User: My target is a Trm112 family protein from the bacterium Sutterella, and this sequence may be only one domain of it. The binder is a 78-residue minibinder.
Target sequence: MTQRIPDFLVCPVCKGKLIAGKSEAAASPEELLCPACALAFPIQDGIPMMLAQDARKLSDEEAAKVKLEAERLSGKAPRPGQF
Starting binder: SNNSPAEIEAIRKIMILIKMYARYAKKKKKPLKVIISFDAKEKLFDIKFNIGDLTIDVVIPSDAELGDFKMEIDIPIN

Structure prediction before any mutation:
Amino acid sequence: MTQRIPDFLVCPVCKGKLIAGKSEAAASPEELLCPACALAFPIQDGIPMMLAQDARKLSDEEAAKVKLEAERLSGKAPRPGQF
Amino acid sequence: SNNSPAEIEAIRKIMILIKMYARYAKKKKKPLKVIISFDAKEKLFDIKFNIGDLTIDVVIPSDAELGDFKMEIDIPIN
Repeated sequence: MTQRIPDFLVCPVCKGKLIAGKSEAAASPEELLCPACALAFPIQDGIPMMLAQDARKLSDEEAAKVKLEAERLSGKAPRPGQF
Repeated sequence: SNNSPAEIEAIRKIMILIKMYARYAKKKKKPLKVIISFDAKEKLFDIKFNIGDLTIDVVIPSDAELGDFKMEIDIPIN
């Protein structure tokens, strides 16, 4: 049974949106990624460990990929009234 | 009075988080303390989950029309 991570969580540092991080082999997300801060928050036992001091810094390569994924998910232009 | 839709949605999200972190605290055999505050100017709930030595800080933006407040809930291990 897949663990459910709440979809309303935001970065504890910048309050920005998070992206689920999952390897191809994983059945469920392993991390929550903040593109703006270039941080990864681990998911342990299905629990997001939203600890700013323990967040993993993304490598430059990872940060670039996460920012591209964030742009893809949000589209190129914001919709009117979207915040 | 009755809660607005924004207040109801915020309560639902907070209850989801409490249940999730309470399950984790129970698995780790640690007590859970939940500290809920609302910043009326920033329109943010700040929920701190103290589980043993860990403090998890979750922010929930909300349009709820509430004044500033802070409350604590202690959830024992059983």
Where on the target does the binder sit?

Model: On two neighbouring loop stretches, roughly Gln3 to Lys15 and Asp45 to Leu51. The surface is mostly greasy (Pro6, Phe8, Leu9, Val10, Ile47, Pro48, Met49, Met50), with charge at Asp45 and Lys15. The binder covers it with helix 1 and strand 3. Structures and binding outcomes alike are computer predictions; nobody has measured them here.

User: Take Tyr24Leu first. Tyr24, on helix 1, packs on target Ile47 and Met49. So if I introduce Tyr24Leu, does predicted binding go down?

Model: No, it goes up, and this variant becomes the incumbent. Leu24 still packs on target Ile47 and Met49, though the binder's Ile56 loses its contact with Met49. With only one mutation, the gain belongs to it. Perhaps a fully nonpolar side chain simply suits these greasy neighbours better.

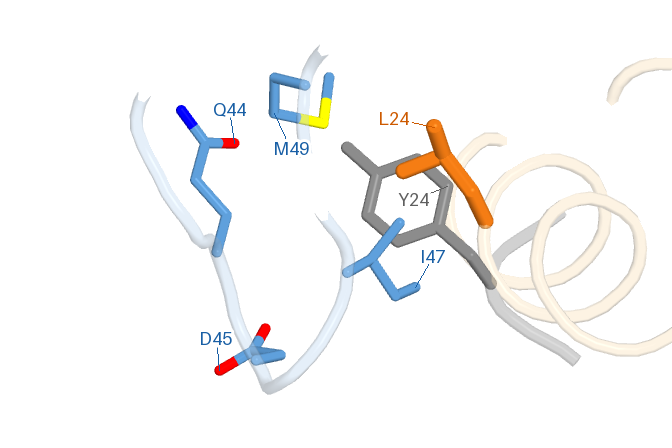
Close-up of Tyr24Leu, with the old side chain gray, the new one orange and target residues Gln44, Asp45, Ile47 and Met49 blue. These views use one predicted model apiece and draw its polar contacts as dashes; some don't hold up in repeat predictions, and the text doesn't count them.

User: Next, Leu17Ile with Tyr21Lys, both on helix 1. Leu17 packs on target Phe8; Tyr21 packs on target Ile47 and its side chain hydrogen-bonds to the backbone of Pro48. Relative to the incumbent, is this variant a tighter or a looser binder?

Model: Looser, by a wide margin in the prediction, so the incumbent stays. The model no longer places the binder with confidence, leaving no new contacts to read. Lysine puts a charge where an aromatic ring met Ile47, a plausible cause, but the pair can't be separated.

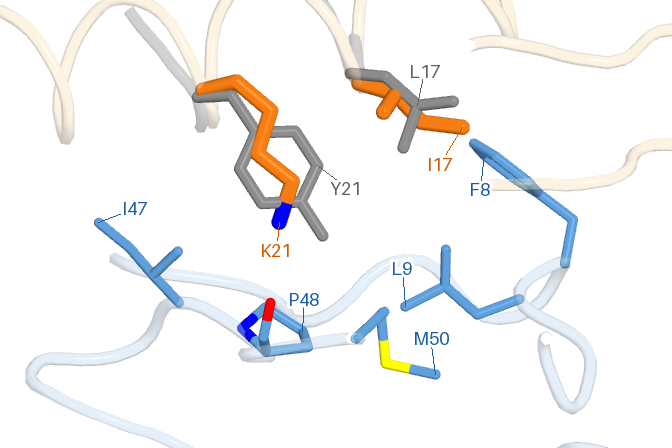
Close-up of Tyr21Lys and Leu17Ile, the variant laid onto the earlier design's pose, near target Phe8, Leu9, Ile47, Pro48 and Met50.

User: What about Tyr21Met together with Leu54Asn? Tyr21 has the contacts you know, and Leu54, on strand 3, only grazes target Met49 and Leu51. Does the pair reduce the binder's predicted affinity?

Model: Yes, affinity is predicted to fall sharply, and the incumbent is kept. Again the predicted interface isn't reliable. Methionine is nonpolar but lacks tyrosine's hydroxyl, so losing the hydrogen bond to target Pro48 may matter. Leu54Asn could also contribute.

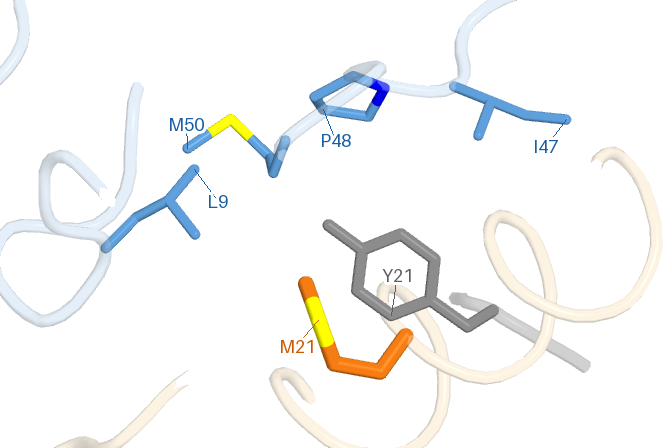
Close-up of Tyr21Met, with target Leu9, Ile47, Pro48 and Met50.

User: Try Leu17Ile with Tyr21Val, then. These are the residues on target Phe8 and on Ile47 and Pro48. Would the pair strengthen how the binder is predicted to grip the target?

Model: No, it weakens the predicted grip severely, and the incumbent stands. No trustworthy docking survives. Valine is much smaller than tyrosine and has no hydroxyl, which may leave target Ile47 and Pro48 poorly served, though Leu17Ile is again a confounder.

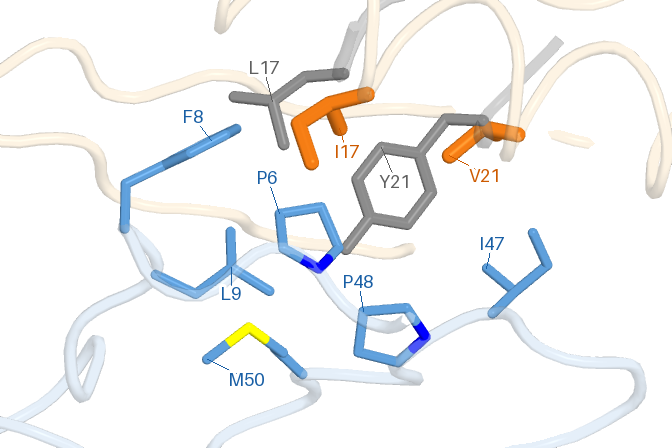
Close-up of Leu17Ile and Tyr21Val, with target Pro6, Phe8, Leu9, Ile47, Pro48 and Met50.

User: Moving to strand 3: Val58Leu plus Ile60Thr. Val58 makes only slight contact with target Leu9, while Ile60 packs on target Phe8. So if I introduce both, does predicted binding go down?

Model: No, it holds about steady, so the incumbent isn't replaced. Leu58 now packs on target Leu9 and Met50, and Thr60 keeps Phe8 while adding a hydrogen bond to its backbone. Leu17 also reaches target Pro6 and Leu9, and Ile56 regains Met49, but Met20 loses Pro48. The contacts don't explain why these gains bring no net improvement.

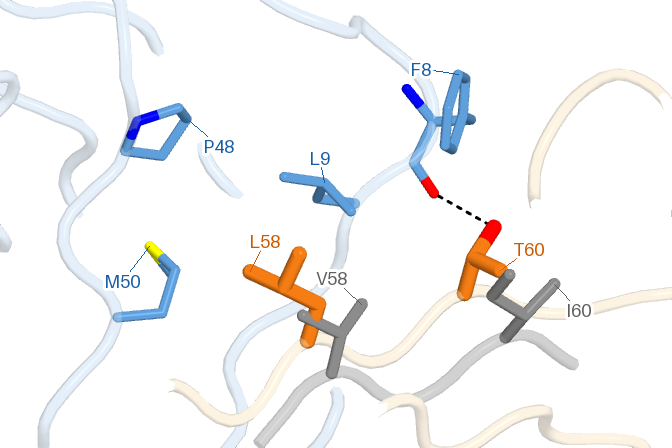
Close-up of Val58Leu and Ile60Thr, with target Phe8, Leu9, Pro48 and Met50.

User: Now Tyr21Phe with Lys27Asn. Tyr21 meets target Ile47 and Pro48, and Lys27 forms a salt bridge with target Asp45. Relative to the incumbent, is that variant predicted to be tighter or looser?

Model: Looser, and far so; the incumbent remains. The pose can't be trusted. Phenylalanine keeps the ring but drops the hydroxyl, and asparagine has no charge to offer Asp45. Either loss could be responsible.

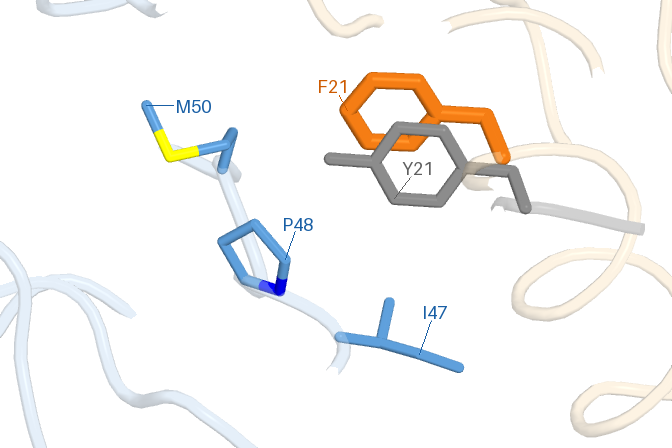
Close-up of Tyr21Phe, with target Ile47, Pro48 and Met50.

User: Consider Leu17Ile and Leu24Gln. Leu17 packs on target Phe8, and Leu24 on target Ile47 and Met49. Does this pair reduce the modelled affinity?

Model: Yes, affinity is predicted to decrease, plainly but not drastically, and the incumbent is retained. This time the contacts are readable: Ile17 still packs on target Phe8, whereas Gln24 keeps Ile47 and loses Met49. A polar side chain among greasy residues is a likely reason, though Leu17Ile may share the blame.

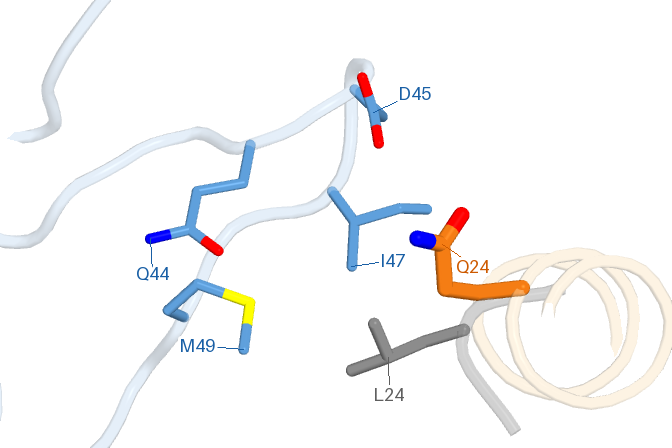
Close-up of Leu24Gln, with target Gln44, Asp45, Ile47 and Met49.

User: And Met20Arg with Leu24Ile? Met20 packs on target Pro6, Ile47 and Pro48; Leu24 packs on Ile47 and Met49. Would they strengthen the predicted grip?

Model: No, the predicted grip becomes far weaker, and the incumbent carries on. The binder is no longer confidently positioned. Arginine brings a positive charge to a nonpolar contact, which probably hurts, but the effect of Leu24Ile can't be told apart.

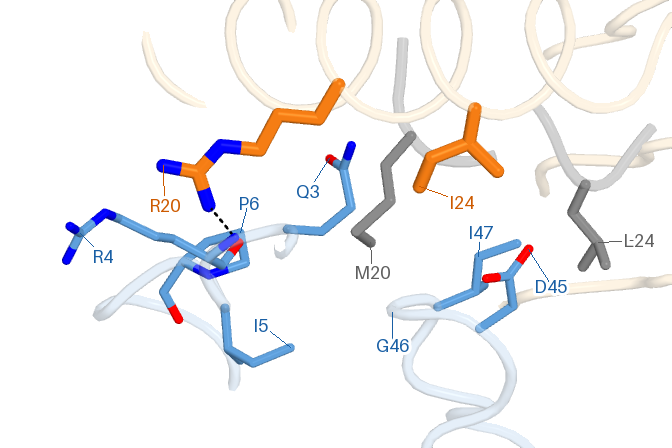
Close-up of Met20Arg and Leu24Ile, with target Gln3, Arg4, Ile5, Pro6, Asp45, Gly46 and Ile47.

User: Let's go bigger: Leu17Phe and Val59Phe. Leu17 packs on target Phe8; Val59, on strand 3, packs on target Val10 and Lys15. So if I introduce both, does predicted binding go down?

Model: Yes, it drops a long way, and the incumbent is unchanged. No dependable interface is predicted. Both new side chains are bulkier, so one or both may not fit, but no contacts are available to confirm it.

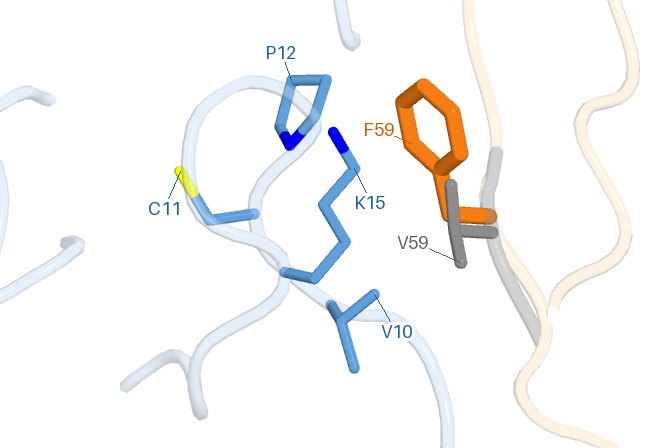
Close-up of Val59Phe, with target Val10, Cys11, Pro12 and Lys15.

User: How about Lys13Gln with Tyr21Phe? Lys13 packs on target Phe8, and Tyr21 on Ile47 with its hydrogen bond to Pro48. Is this variant predicted to be a tighter or a looser binder than the incumbent?

Model: Looser, again by a large margin, so the incumbent holds. The predicted pose is unreliable. Tyr21Phe now appears in two poor pairs with different partners, which makes the missing hydroxyl a stronger suspect without proving it.

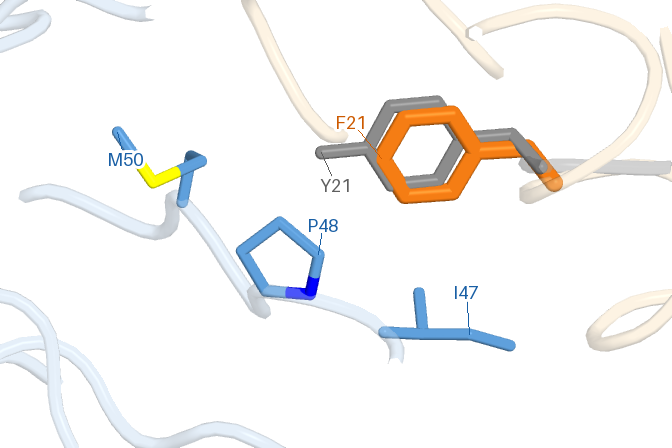
Close-up of Tyr21Phe, with target Ile47, Pro48 and Met50.

User: Next is Leu17Lys with Arg23Tyr. Leu17 packs on target Phe8, while Arg23 hydrogen-bonds to target Gln3. Does the pair reduce predicted affinity?

Model: Yes, affinity is predicted to fall steeply, and the incumbent stays in place. The model finds no convincing pose. Lysine's charge is a poor match for target Phe8, a reasonable explanation, but Arg23Tyr changes a polar contact at the same time.

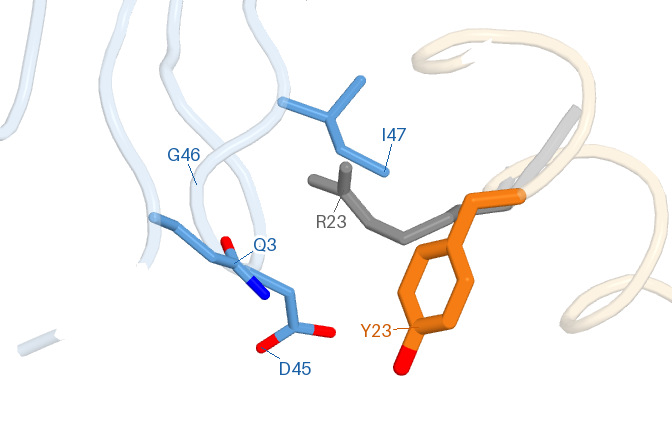
Close-up of Arg23Tyr, the variant laid onto the earlier design's pose, near target Gln3, Asp45, Gly46 and Ile47.

User: Then Lys13Asn and Val59Tyr. Lys13 packs on target Phe8, Val59 on target Val10 and Lys15. Would they strengthen the predicted grip?

Model: No, predicted binding stays roughly where it was, and the incumbent is kept. Asn13 still packs on Phe8. Tyr59 swaps target Val10 for Pro12 and keeps Lys15, while Arg23 gains a hydrogen bond to the backbone of Asp45 and Val58 packs on Met50. Exchanging one nonpolar neighbour for another may be why little changes.

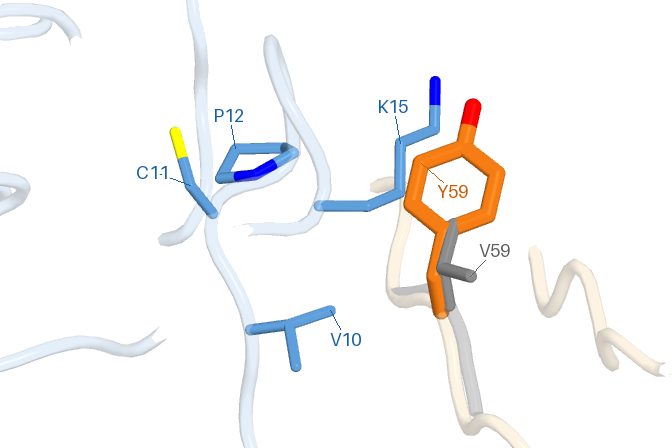
Close-up of Val59Tyr, with target Val10, Cys11, Pro12 and Lys15.

User: Tyr21Trp and Ile56Val now. Tyr21 meets target Ile47 and Pro48; Ile56, on strand 3, packs on target Met50 and Leu51. So if I introduce them, does predicted binding go down?

Model: Yes, it drops heavily, and the incumbent survives. The interface can't be modelled confidently. Tryptophan is aromatic but larger and lacks the tyrosine hydroxyl, and valine is smaller than isoleucine, so either change might be at fault.

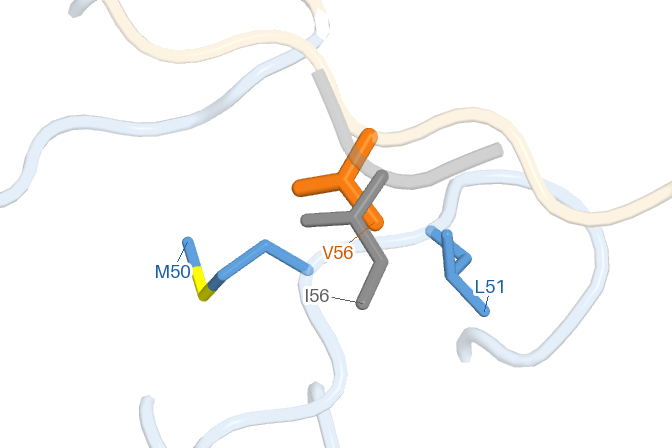
Close-up of Ile56Val, with target Met50 and Leu51.

User: Same strand, other direction: Ile56Leu with Asp57Thr. Ile56 packs on target Met50 and Leu51, and Asp57 only lightly touches Pro12 and Met50. Relative to the incumbent, is this variant predicted to be tighter or looser?

Model: Tighter, clearly so, and it becomes the new incumbent. Leu56 packs on target Met49, Met50 and Leu51. Thr57 packs on Pro12 and pairs backbone to backbone with Met50. Removing aspartate's charge from a largely nonpolar area may help, but the two mutations share the credit.

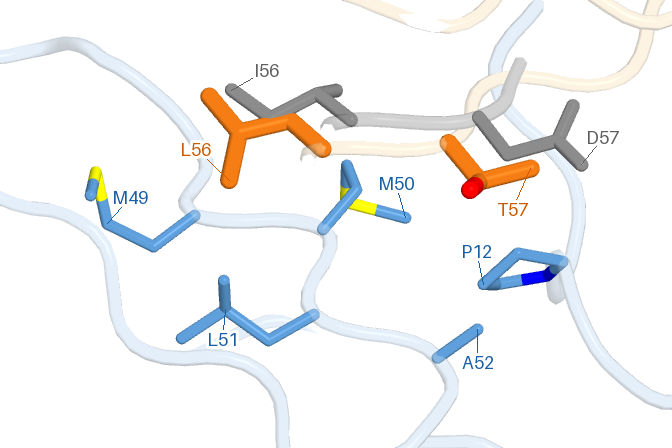
Close-up of Ile56Leu and Asp57Thr, with target Pro12, Met49, Met50, Leu51 and Ala52.

User: Starting from that design, take Lys13Ile with Leu56Ser. Lys13 packs on target Phe8, and Leu56 on Met49, Met50 and Leu51. Does the pair reduce predicted affinity?

Model: Yes, affinity is predicted to drop greatly, so the incumbent stays. Confidence in the pose is lost. Serine is small and polar, a likely poor replacement beside two methionines and a leucine, though Lys13Ile isn't cleared.

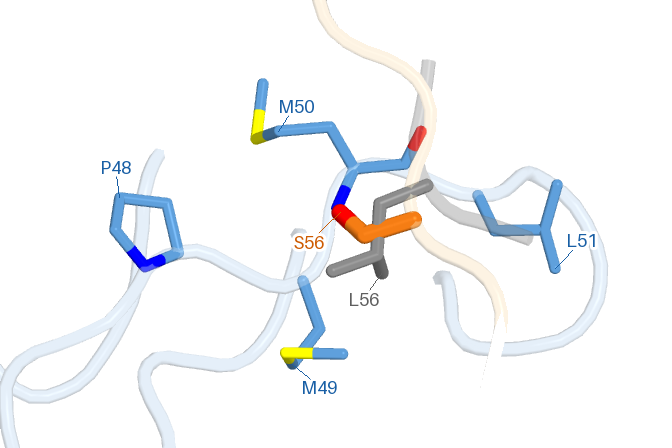
Close-up of Leu56Ser, with target Pro48, Met49, Met50 and Leu51.

User: What of Thr55Ile plus Val58Leu? Thr55 has only faint contact with target Met50 and Leu51; Val58 packs on target Leu9. Would they strengthen the predicted grip?

Model: Yes, predicted binding plainly strengthens, and this variant is the incumbent from here. Leu58 packs on target Leu9 and Met50, while Ile55 touches as little as Thr55 did. Leu17 now also packs on Pro6 and Leu9, and Val59 gains a backbone-to-backbone hydrogen bond with Val10; Met20 gives up Pro48. Leucine's extra reach is a plausible source, but Thr55Ile can't be excluded.

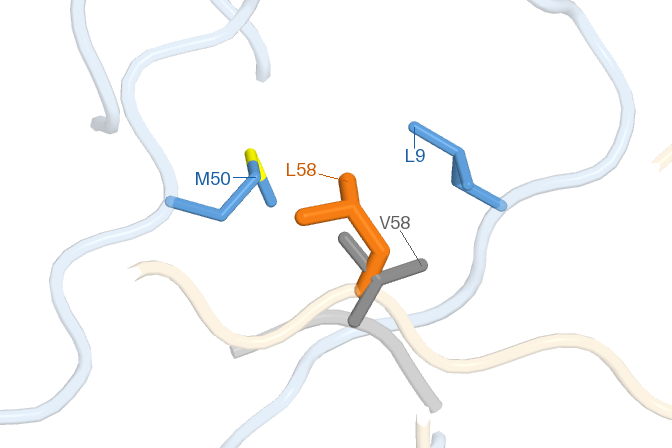
Close-up of Val58Leu, with target Leu9 and Met50.

User: Now Leu17Lys by itself. Leu17 currently packs on target Pro6, Phe8 and Leu9. So if I introduce it, does predicted binding go down?

Model: Yes, it drops very far, and the incumbent is untouched. No confident interface remains. Here nothing else changes, so the loss is due to this mutation. The likely reason is a charged side chain facing three nonpolar residues.

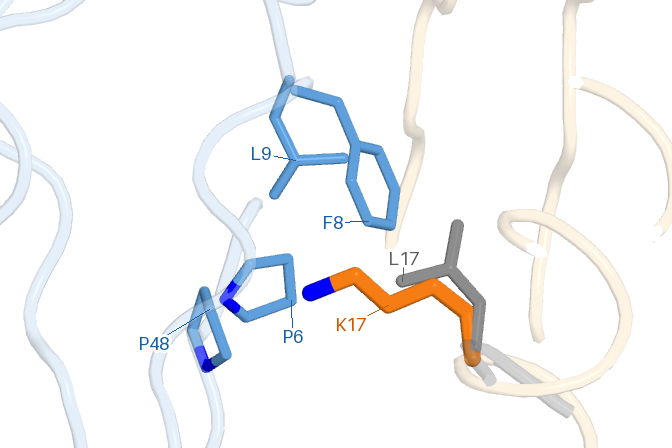
Close-up of Leu17Lys, the variant laid onto the earlier design's pose, near target Pro6, Phe8, Leu9 and Pro48.

User: And Leu17Val with Leu56Arg? Leu17 has those same three contacts, and Leu56 packs on target Met49, Met50 and Leu51. Is the variant predicted to be a tighter or a looser binder than the incumbent?

Model: Looser, by a large margin, so the incumbent is kept. The placement is no longer credible. Arginine's charge suits that nonpolar cluster badly, which may be the main problem, but the shorter valine could add to it.

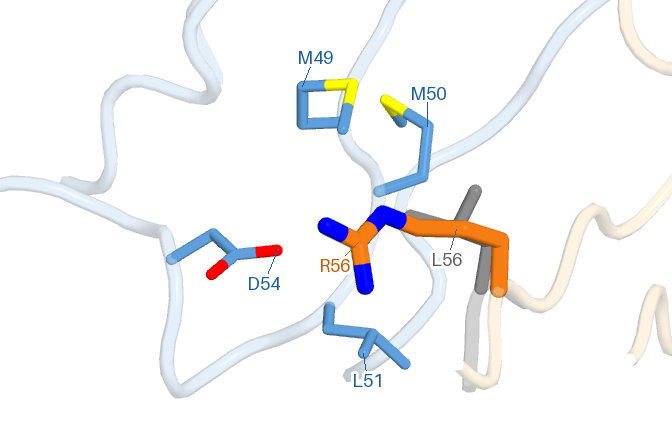
Close-up of Leu56Arg, with target Met49, Met50, Leu51 and Asp54.

User: Which design is best overall, then?

Model: The one carrying Tyr24Leu, Thr55Ile, Ile56Leu, Asp57Thr and Val58Leu. It is predicted to bind far better than the starting binder, with a confident modelled interface.
Final binder: SNNSPAEIEAIRKIMILIKMYARLAKKKKKPLKVIISFDAKEKLFDIKFNIGDLILTLVIPSDAELGDFKMEIDIPIN

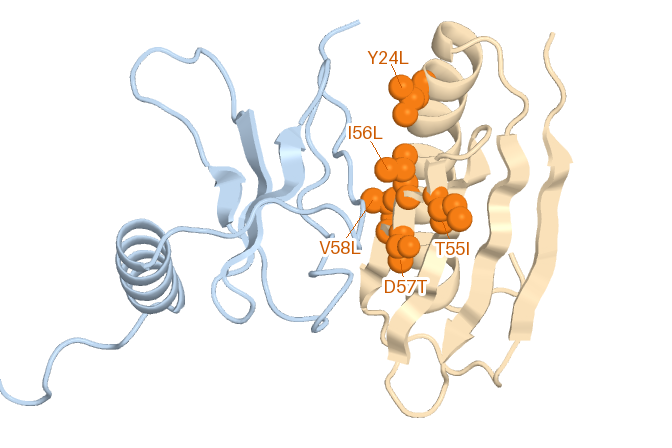
The whole final complex, target pale blue and binder pale orange, with the side chains that differ from the start as orange spheres.

User: So what does this target want from a binder?

Model: The predictions favor a greasy helix face and a greasy strand, with charge kept to the edge. At 17, leucine serves target Pro6, Phe8 and Leu9. Lysine alone ruins the prediction there, and isoleucine, valine and phenylalanine appear only in losing pairs. At 24, leucine beats tyrosine on its own, while glutamine and isoleucine did poorly in company.

Keep Tyr21: every replacement tried falls far behind, and none retains its hydroxyl, though each came with a partner. Met20 covers target Pro6 and Ile47, and arginine there looks risky.

On the strand, leucine at 56 and 58 covers target Leu9 and Met49 to Leu51. Avoid serine or arginine at 56, with the caution that both were tested in pairs. Threonine at 57 appears in a winning pair. Position 59 seems to accept valine or tyrosine, and position 13 tolerates asparagine.

Finally, Lys27 is worth keeping opposite target Asp45, since opposite charges attract, but its only test was tangled up with Tyr21Phe.